Researcher: The site on Peptidase M15A, C-terminal, mixes aromatic and aliphatic side chains with charges and exposed backbone. How can a minibinder cover the greasy parts without stranding polar groups?

The target sequence is MTPHFSLAELTTTDHREFDNTPPPEVLPNLMRMALLMEQVRSLLGQPIFVTSGYRSKQVNDAVGSKDTSQHRLGCAVDFKCARLTPDQIVKRIKASDFAFDQLIREFDSWTHISVPSSQGVAPRRQTLIIDRAGARPFV

The starting binder is RVVLDPSMSFREKGELLLRALEAGRAELVSPADIREFAREQVLRAGVSPGVTDDDLDNALDSFAENSSPAEQIRFIRESLAQ

Co-folded model of the target and the binder:
């Protein structure tokens, strides 16, 4: 899709027994995510390890998830970096002018980043923490 | 396989899950059980008005998918310690 983000990476799943091929209508969203992730990679200065991307209905059902997830639309990526904590990642991206919809430190273990489901919707640049201590703004 | 009864308290559910995980029997714990325990803990701890149900569900789905047994043990232990 882009130099550092292939379709295979953006469709990463632990449930490889299911076909996780995105339908054609999801591909524009995955391209938007790949372009955002290239900016993020450049900012962070190191490789990005995608832990979850697009989820087909079958994959989504296998994890017990609802159909309303941003991952269902190809509009979200969960990722890690080897040399940065989720807290450090969120702080750096928050300080940027990147056009993300949500940026979330999740369970102090990975970072969730998303784009709006529609091209015409303004990105919120909302930053959150969701973990054992609750769900609140990232400060 | 662990069975979580709706009549069980939060502590009872956590202790049952923790027993299986600490015994090295993670296969007895379904992703859905972890998800629902984590959901209850996050709700108990508080959810700010700007966080939607979809935001919460998305994070919980990722926790169920991505968390290791060690991360699950830590989550449950710390949840029960409050």
């Amino acid at each position: 899709m882009t130099p550092h983000f292939s379709l295979a990476e953006l469709t990463t799943t632990d449930h490889r027994e299911f076909d996780n091929t995105p339908p054609p209508e999801v591909l524009p969203n995955l391209m938007r995510m790949a372009l955002l992730m290239e900016q993020v990679r450049s900012l962070l200065g190191q490789p990005i390890f995608v832990t979850s991307g697009y989820r087909s209905k079958q994959v989504n059902d296998a994890v017990g998830s609802k159909d309303t997830s941003q991952h269902r639309l190809g509009c979200a990526v969960d990722f890690k970096c080897a040399r940065l904590t989720p807290d450090q990642i969120v702080k750096r991206i928050k300080a940027s002018d990147f056009a993300f919809d949500q940026l979330i430190r999740e369970f102090d273990s990975w970072t969730h980043i998303s784009v709006p489901s529609s091209q015409g919707v303004a990105p919120r640049r909302q930053t959150l923490i969701i973990d054992r201590a609750g769900a609140r703004p990232f400060v | 396989r662990v069975v979580l009864d709706p009549s069980m308290s939060f502590r009872e559910k956590g202790e049952l899950l923790l027993r299986a995980l600490e015994a090295g029997r993670a296969e007895l714990v379904s992703p859905a059980d972890i998800r629902e325990f984590a959901r209850e803990q996050v709700l108990r701890a508080g959810v700010s008005p700007g966080v939607t149900d979809d935001d919460l569900d998305n994070a919980l789905d990722s926790f169920a998918e991505n968390s290791s047994p060690a991360e699950q043990i830590r989550f449950i232990r710390e949840s029960l310690a409050q």

Modeller: Structures and outcomes here are all computed, with each effect inferred by comparing predicted interfaces. Each step is judged against the reference, the best design so far.

Researcher: Take V47P with N58E. Binder V47 rests on target A135, and N58 hydrogen-bonds to target S69 and H112.

Modeller: The pair is predicted to be damaging. E58 trades target H112 for Q70, P47 only grazes target A135, and binder G46 loses its backbone bond there. Proline may distort the loop, though either change could be responsible.

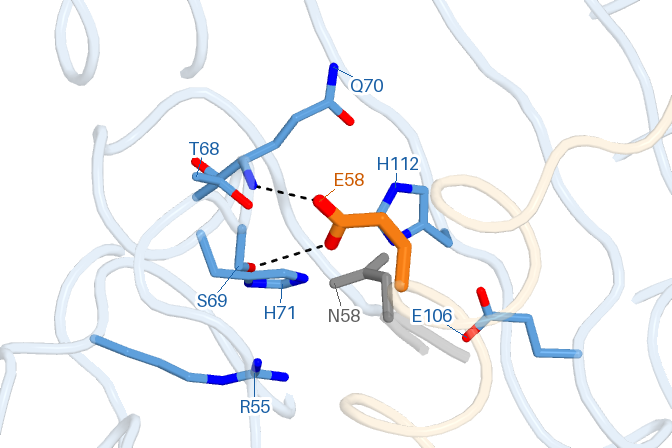
N58E near target S69, Q70 and H112, with the old side chain gray, the new one orange and target residues blue. Dashes in these pictures mark polar contacts in a single prediction; the text goes by what most predictions agree on, which may be fewer bonds.

Researcher: What about D55R and L60M? Binder D55 hydrogen-bonds to target Q102, while L60 brushes target F107.

Modeller: They are predicted to be severely damaging, leaving no reliable binding mode. A long cation may not fit where aspartate does, but the methionine's share is unknown.

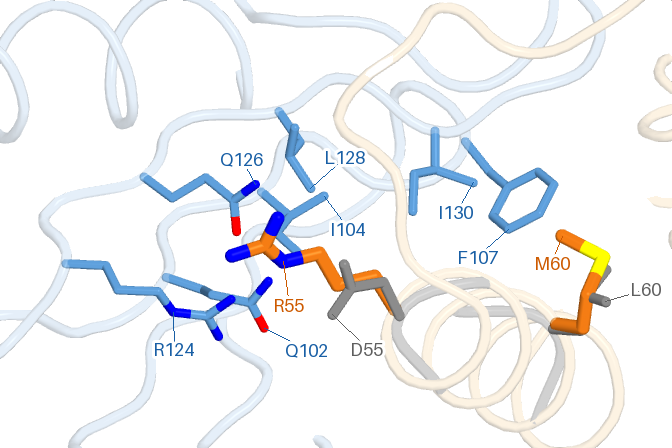
D55R and L60M laid onto the earlier pose, near target Q102 and F107.

Researcher: And V42A, N58I and D61E? Binder V42 lies against target G134, N58 bonds to target S69 and H112, and D61 to target S65.

Modeller: This step is predicted to be damaging. E61 keeps its bond and adds one to target K66's backbone, but A42 and I58 make only glancing contact. Lost packing and lost polar bonds are both plausible causes.

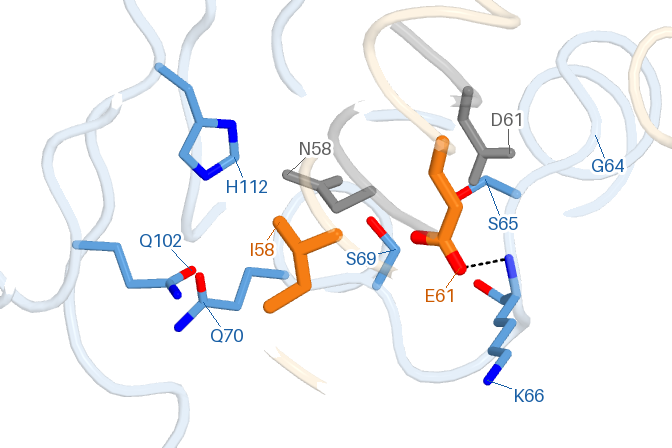
D61E and N58I near target S65, K66, S69 and H112.

Researcher: Consider G46L, A59D and A64F. Binder G46 pairs backbones with target A135, A59 sits against target E106 and I130, and A64 skims target V63.

Modeller: The combination is predicted to be highly damaging, with no dependable placement. Aspartate beside target E106 could be repelled, and the bulkier residues could crowd their surroundings.

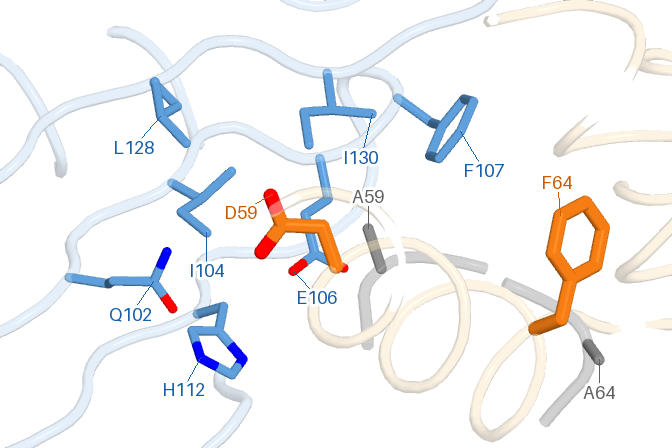
A59D and A64F near target E106, F107 and I130.

Researcher: S48A alone? Binder S48 bonds to target A135's backbone through both its own backbone and its hydroxyl, and touches target R136.

Modeller: It is predicted to be tolerated, with no clear difference. The backbone pairing and packing survive, so the hydroxyl seems dispensable.

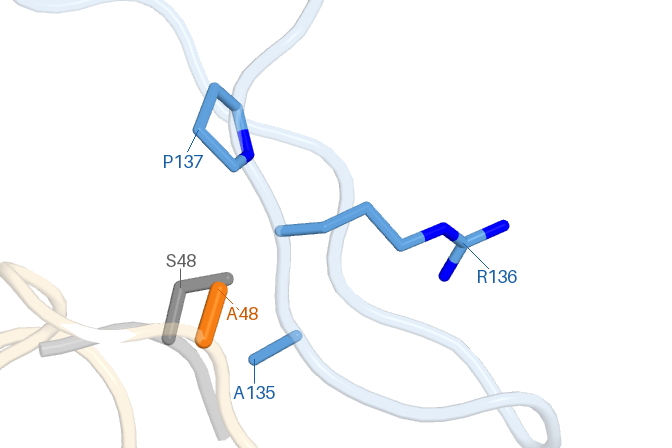
S48A beside target A135 and R136.

Researcher: How do F75M and E78M fare? Binder F75 packs against target F107 and R132, and E78 forms a salt bridge with that arginine.

Modeller: Both together are predicted to be tolerated, about level with the reference. M75 makes little contact, while M78 still lies along target R132. Extra packing by binder V42 may compensate.

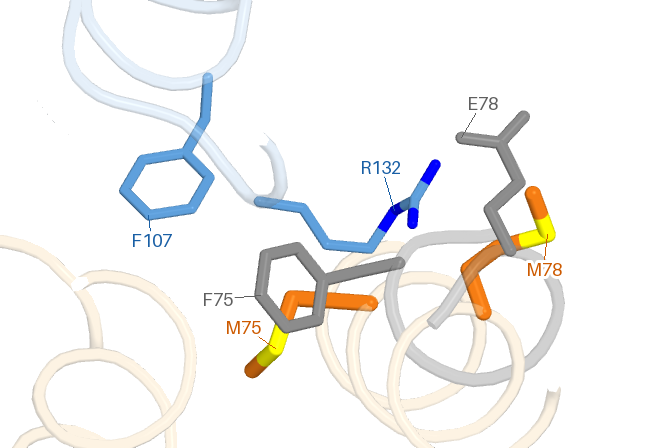
F75M and E78M beside target F107 and R132.

Researcher: R19E reverses a charge in the binder's first helix, which has no steady contact at that position.

Modeller: The reversal is predicted to be neutral. E19 also stays clear of the target, which probably explains it.

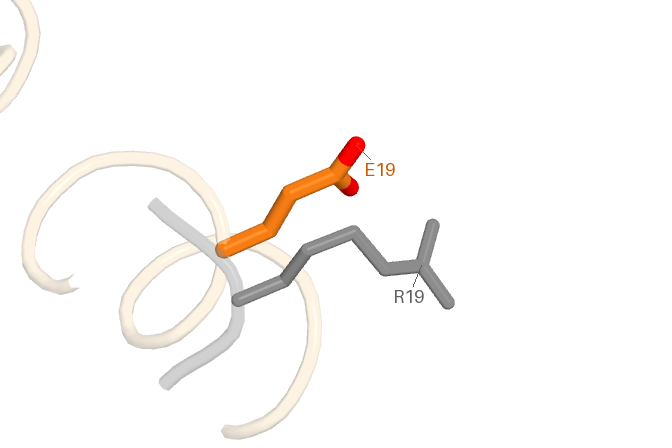
R19E, with no target residue close enough to draw.

Researcher: Back at binder F75, against target F107 and R132, what does F75K do?

Modeller: Lysine is predicted to be damaging. It keeps target F107 but leaves R132. Since uncharged methionine is accommodated, a positive charge near that arginine is the likely problem.

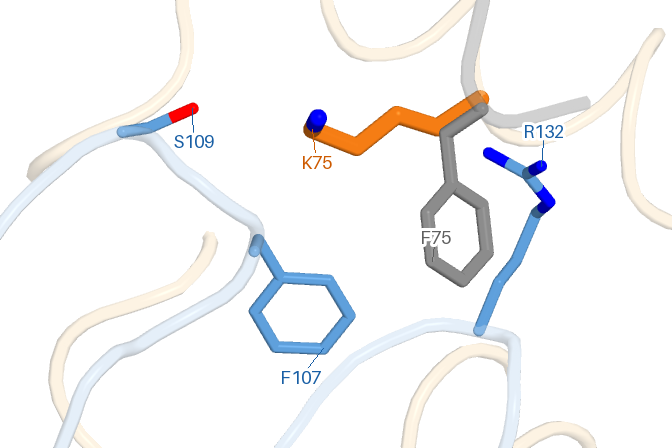
F75K near target F107 and R132.

Researcher: Now S48W, G50Q and E65N. Binder S48 and G50 bond to target A135 and Q126 respectively, and E65 engages target S52 and R55.

Modeller: They are predicted to be tolerated, without net gain. W48 keeps the backbone pairing and covers target L128 and P137, perhaps offsetting the bonds lost by Q50 and N65. N65 instead touches target V63.

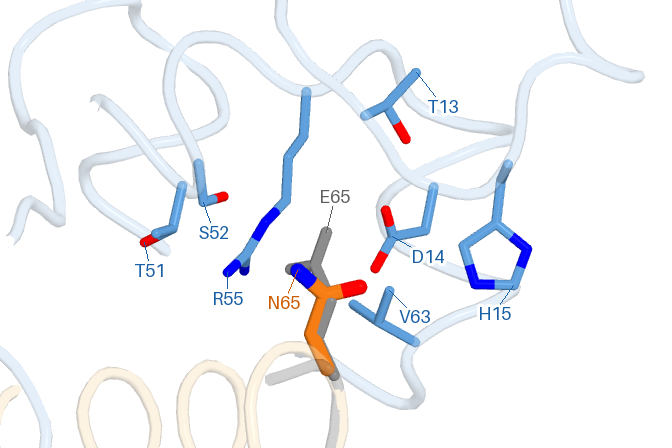
E65N near target S52, R55 and V63.

Researcher: And G50T with V51P? Binder G50's backbone bonds to target Q126, and V51 covers target L128 and A135.

Modeller: These are predicted to be damaging. The Q126 bond goes, and P51 keeps only target A135. That bond also disappears in tolerated variants, so lost packing or a strained loop seems likelier. The starting design remains the reference.

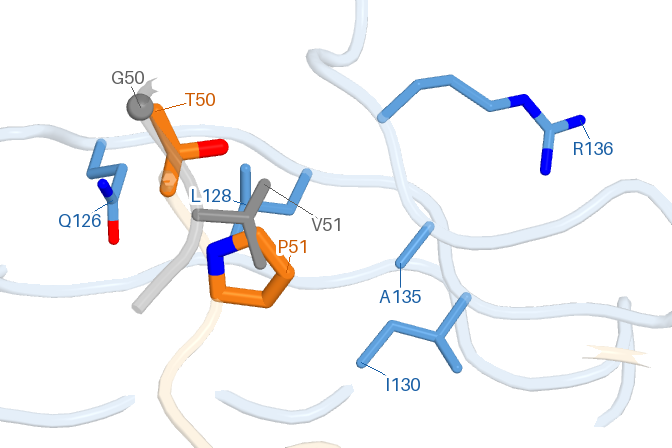
V51P and G50T near target Q126, L128 and A135.

Researcher: What of V42I and S67A? Binder V42 touches target G134, and S67 has no lasting partner.

Modeller: The pair is predicted to be advantageous and becomes the reference. I42 also reaches target F107, A67 settles on target W110, and binder E71 gains a salt bridge to target K80. Better coverage of the aromatic rings probably helps, though neither change is isolated.

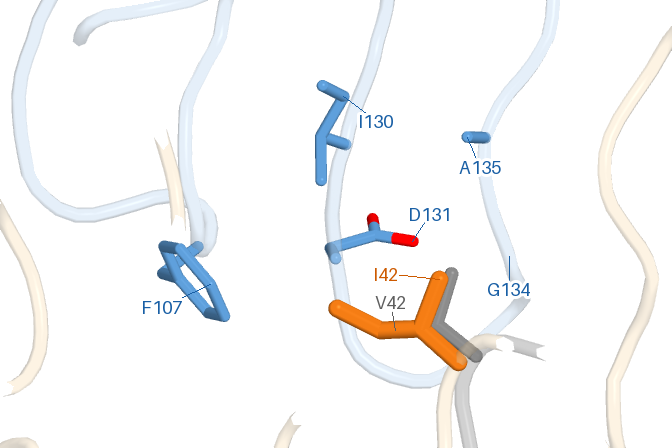
V42I near target F107, I130 and G134.

Researcher: L60A shortens a binder side chain that only brushes target F107.

Modeller: Trimming it is predicted to be advantageous, and it is carried forward. A60 has no steady contact, but binder P31 now meets target H15 and V63, and I42 reaches target I130. Less bulk may let the helices settle differently.

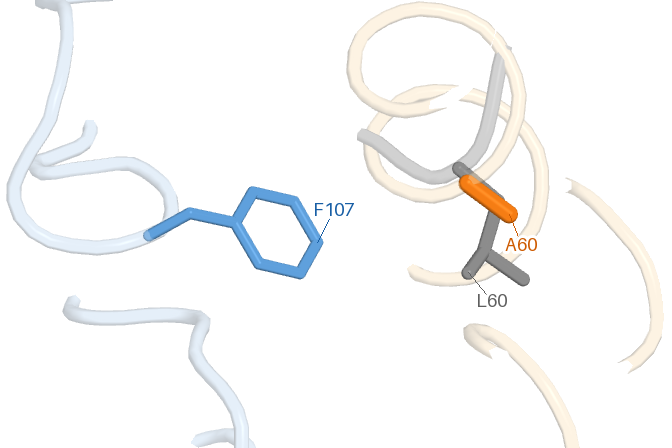
L60A near target F107.

Researcher: Then L43A, D53P and E65Q? Binder L43 and D53 have no steady partners, while E65 now bonds to target T13 and the backbone of D14.

Modeller: This set is predicted to be advantageous, and all three enter the reference. Q65 keeps target T13 and lies against R55, and binder N58 gains a bond to target T68. A43 and P53 remain out of contact. Proline might steady the start of the binder's third helix, but the credit cannot be divided.

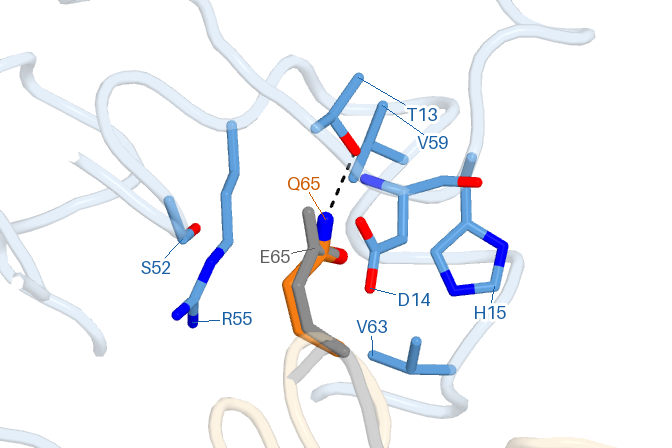
E65Q near target T13, D14 and R55.

Researcher: Binder F63 rests on target F107. What happens with F63W?

Modeller: The larger ring is predicted to be damaging. It adds contact with target W110, yet binder N58 loses its bond to target T68. The bulk may nudge the helix away from its polar partners.

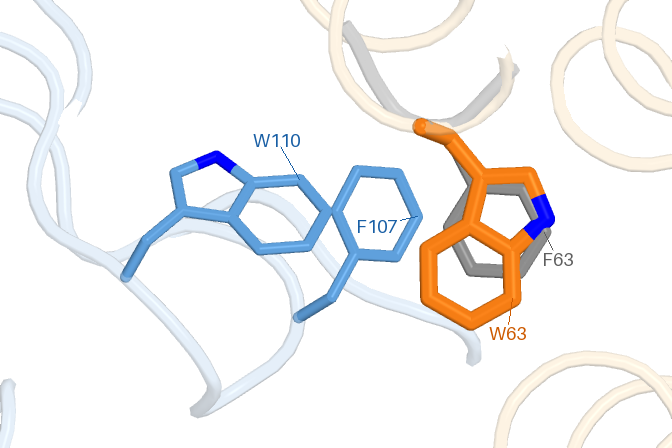
F63W beside target F107 and W110.

Researcher: And N58Q, where the binder's asparagine bonds to target T68 and the backbone of S69?

Modeller: Glutamine is predicted to be tolerated, with no real gain. It bonds to target E106 and H112 instead. A neutral amide can both donate and accept hydrogen bonds, unlike glutamate or isoleucine, which may be why it suits this spot.

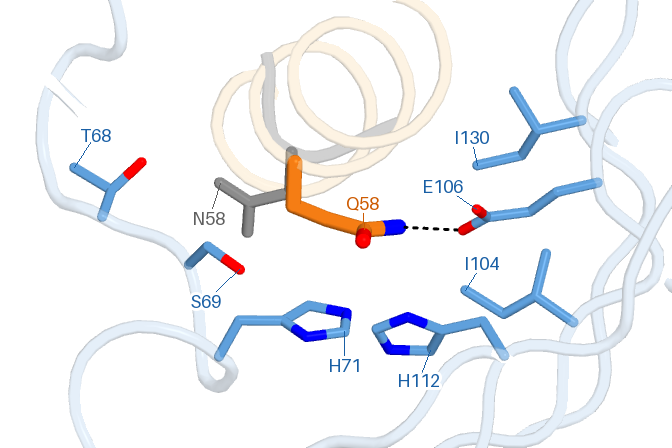
N58Q among target T68, S69, E106 and H112.

Researcher: E78Q takes the charge from the binder's salt bridge to target R132.

Modeller: That is predicted to be neutral. Q78 still packs along the arginine, as methionine does, so the charge appears unnecessary.

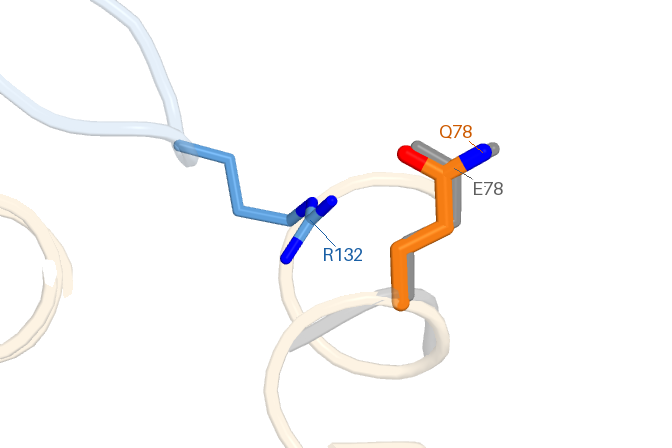
E78Q beside target R132.

Researcher: How about A32Y and R35N? Binder A32 skims target A62, V63 and G64, and R35 now bonds to the backbone of target G64.

Modeller: Together they are predicted to be damaging. Y32 packs against target V63 and G64, N35 bonds to V63's backbone, and binder Q65 loses its bond to target T13. The new contacts alone don't explain the decline.

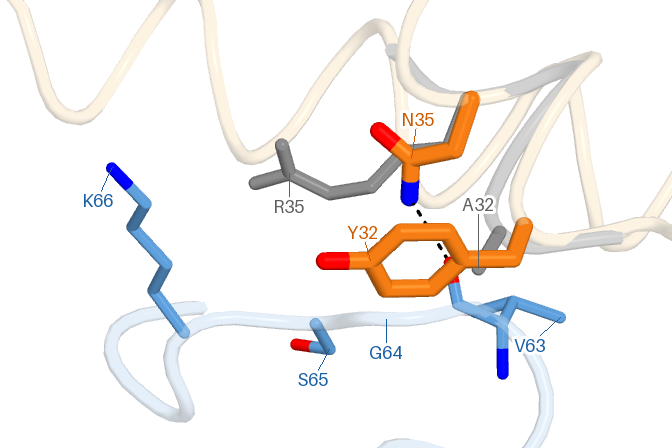
R35N and A32Y near target V63 and G64.

Researcher: Consider A45V, A59F and E78V. Binder A45 touches target A133, A59 now sits against target F107 and I130, and E78 pairs with target R132.

Modeller: They are predicted to be severely damaging, and no trustworthy pose emerges. Phenylalanine may overfill the space at binder position 59. Aspartate there also accompanies a collapse, though neither appears alone.

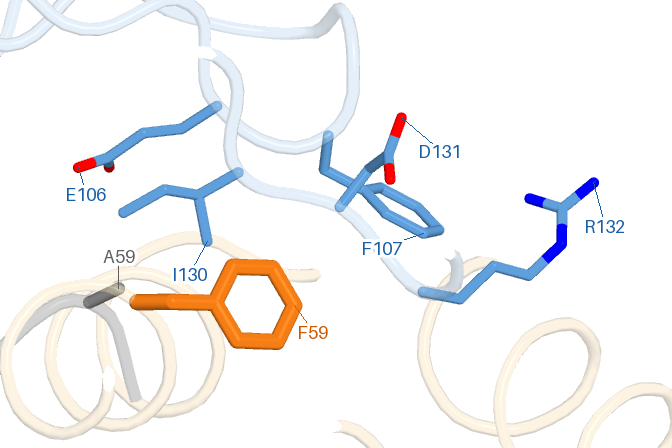
A59F near target E106, F107 and I130.

Researcher: And Q41M with A45N? Binder Q41 bonds to target R132's backbone, and A45 touches target A133.

Modeller: The pair is predicted to be tolerated, leaving the reference unchanged. M41 gives up the bond, but N45 makes one to the same backbone and keeps target A133, apparently compensating.

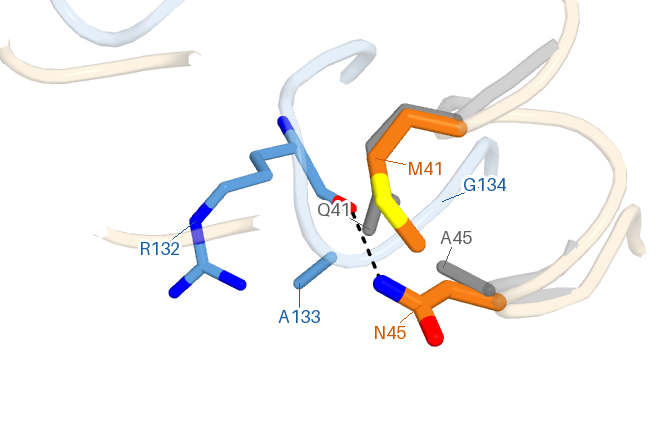
A45N and Q41M beside target R132 and A133.

Researcher: Which design comes out best?

Modeller: The one carrying V42I, L43A, D53P, L60A, E65Q and S67A. Its modelled interface is confident and far better than the starting one.

Its sequence is RVVLDPSMSFREKGELLLRALEAGRAELVSPADIREFAREQIARAGVSPGVTPDDLDNAADSFAQNASPAEQIRFIRESLAQ

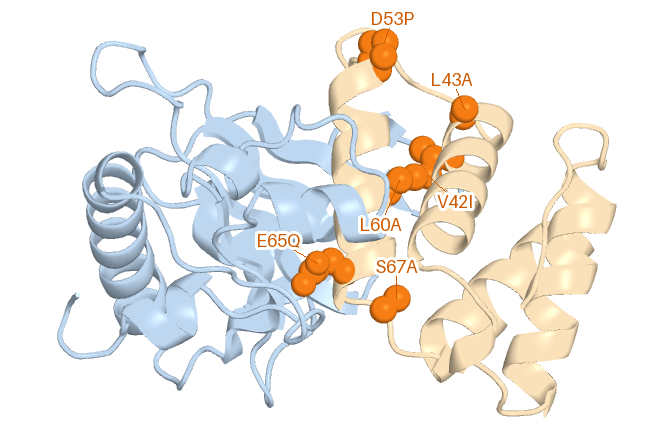
The final complex, with the target pale blue, the binder pale orange and changed side chains as orange spheres.

Researcher: So what does this target want from a binder?

Modeller: The predictions favor closely fitted nonpolar residues around target F107, W110 and I130: binder I42, A59, F63, A67 and F75, with a small residue at 60. They favor a binder loop whose backbone meets target A135 through positions 46 and 48, while the side chain at 48 can vary.

On the binder's polar side, they favor keeping D55 toward target Q102, a neutral amide at 58, Q65 toward target T13, and R35 toward target G64. Binder position 78 packs against target R132 and need not be charged.

They argue against lysine at binder position 75 and tryptophan at 63. Bulk or charge at 59, arginine at 55 and proline at 47 or 51 also look risky, though that evidence comes only from combined changes.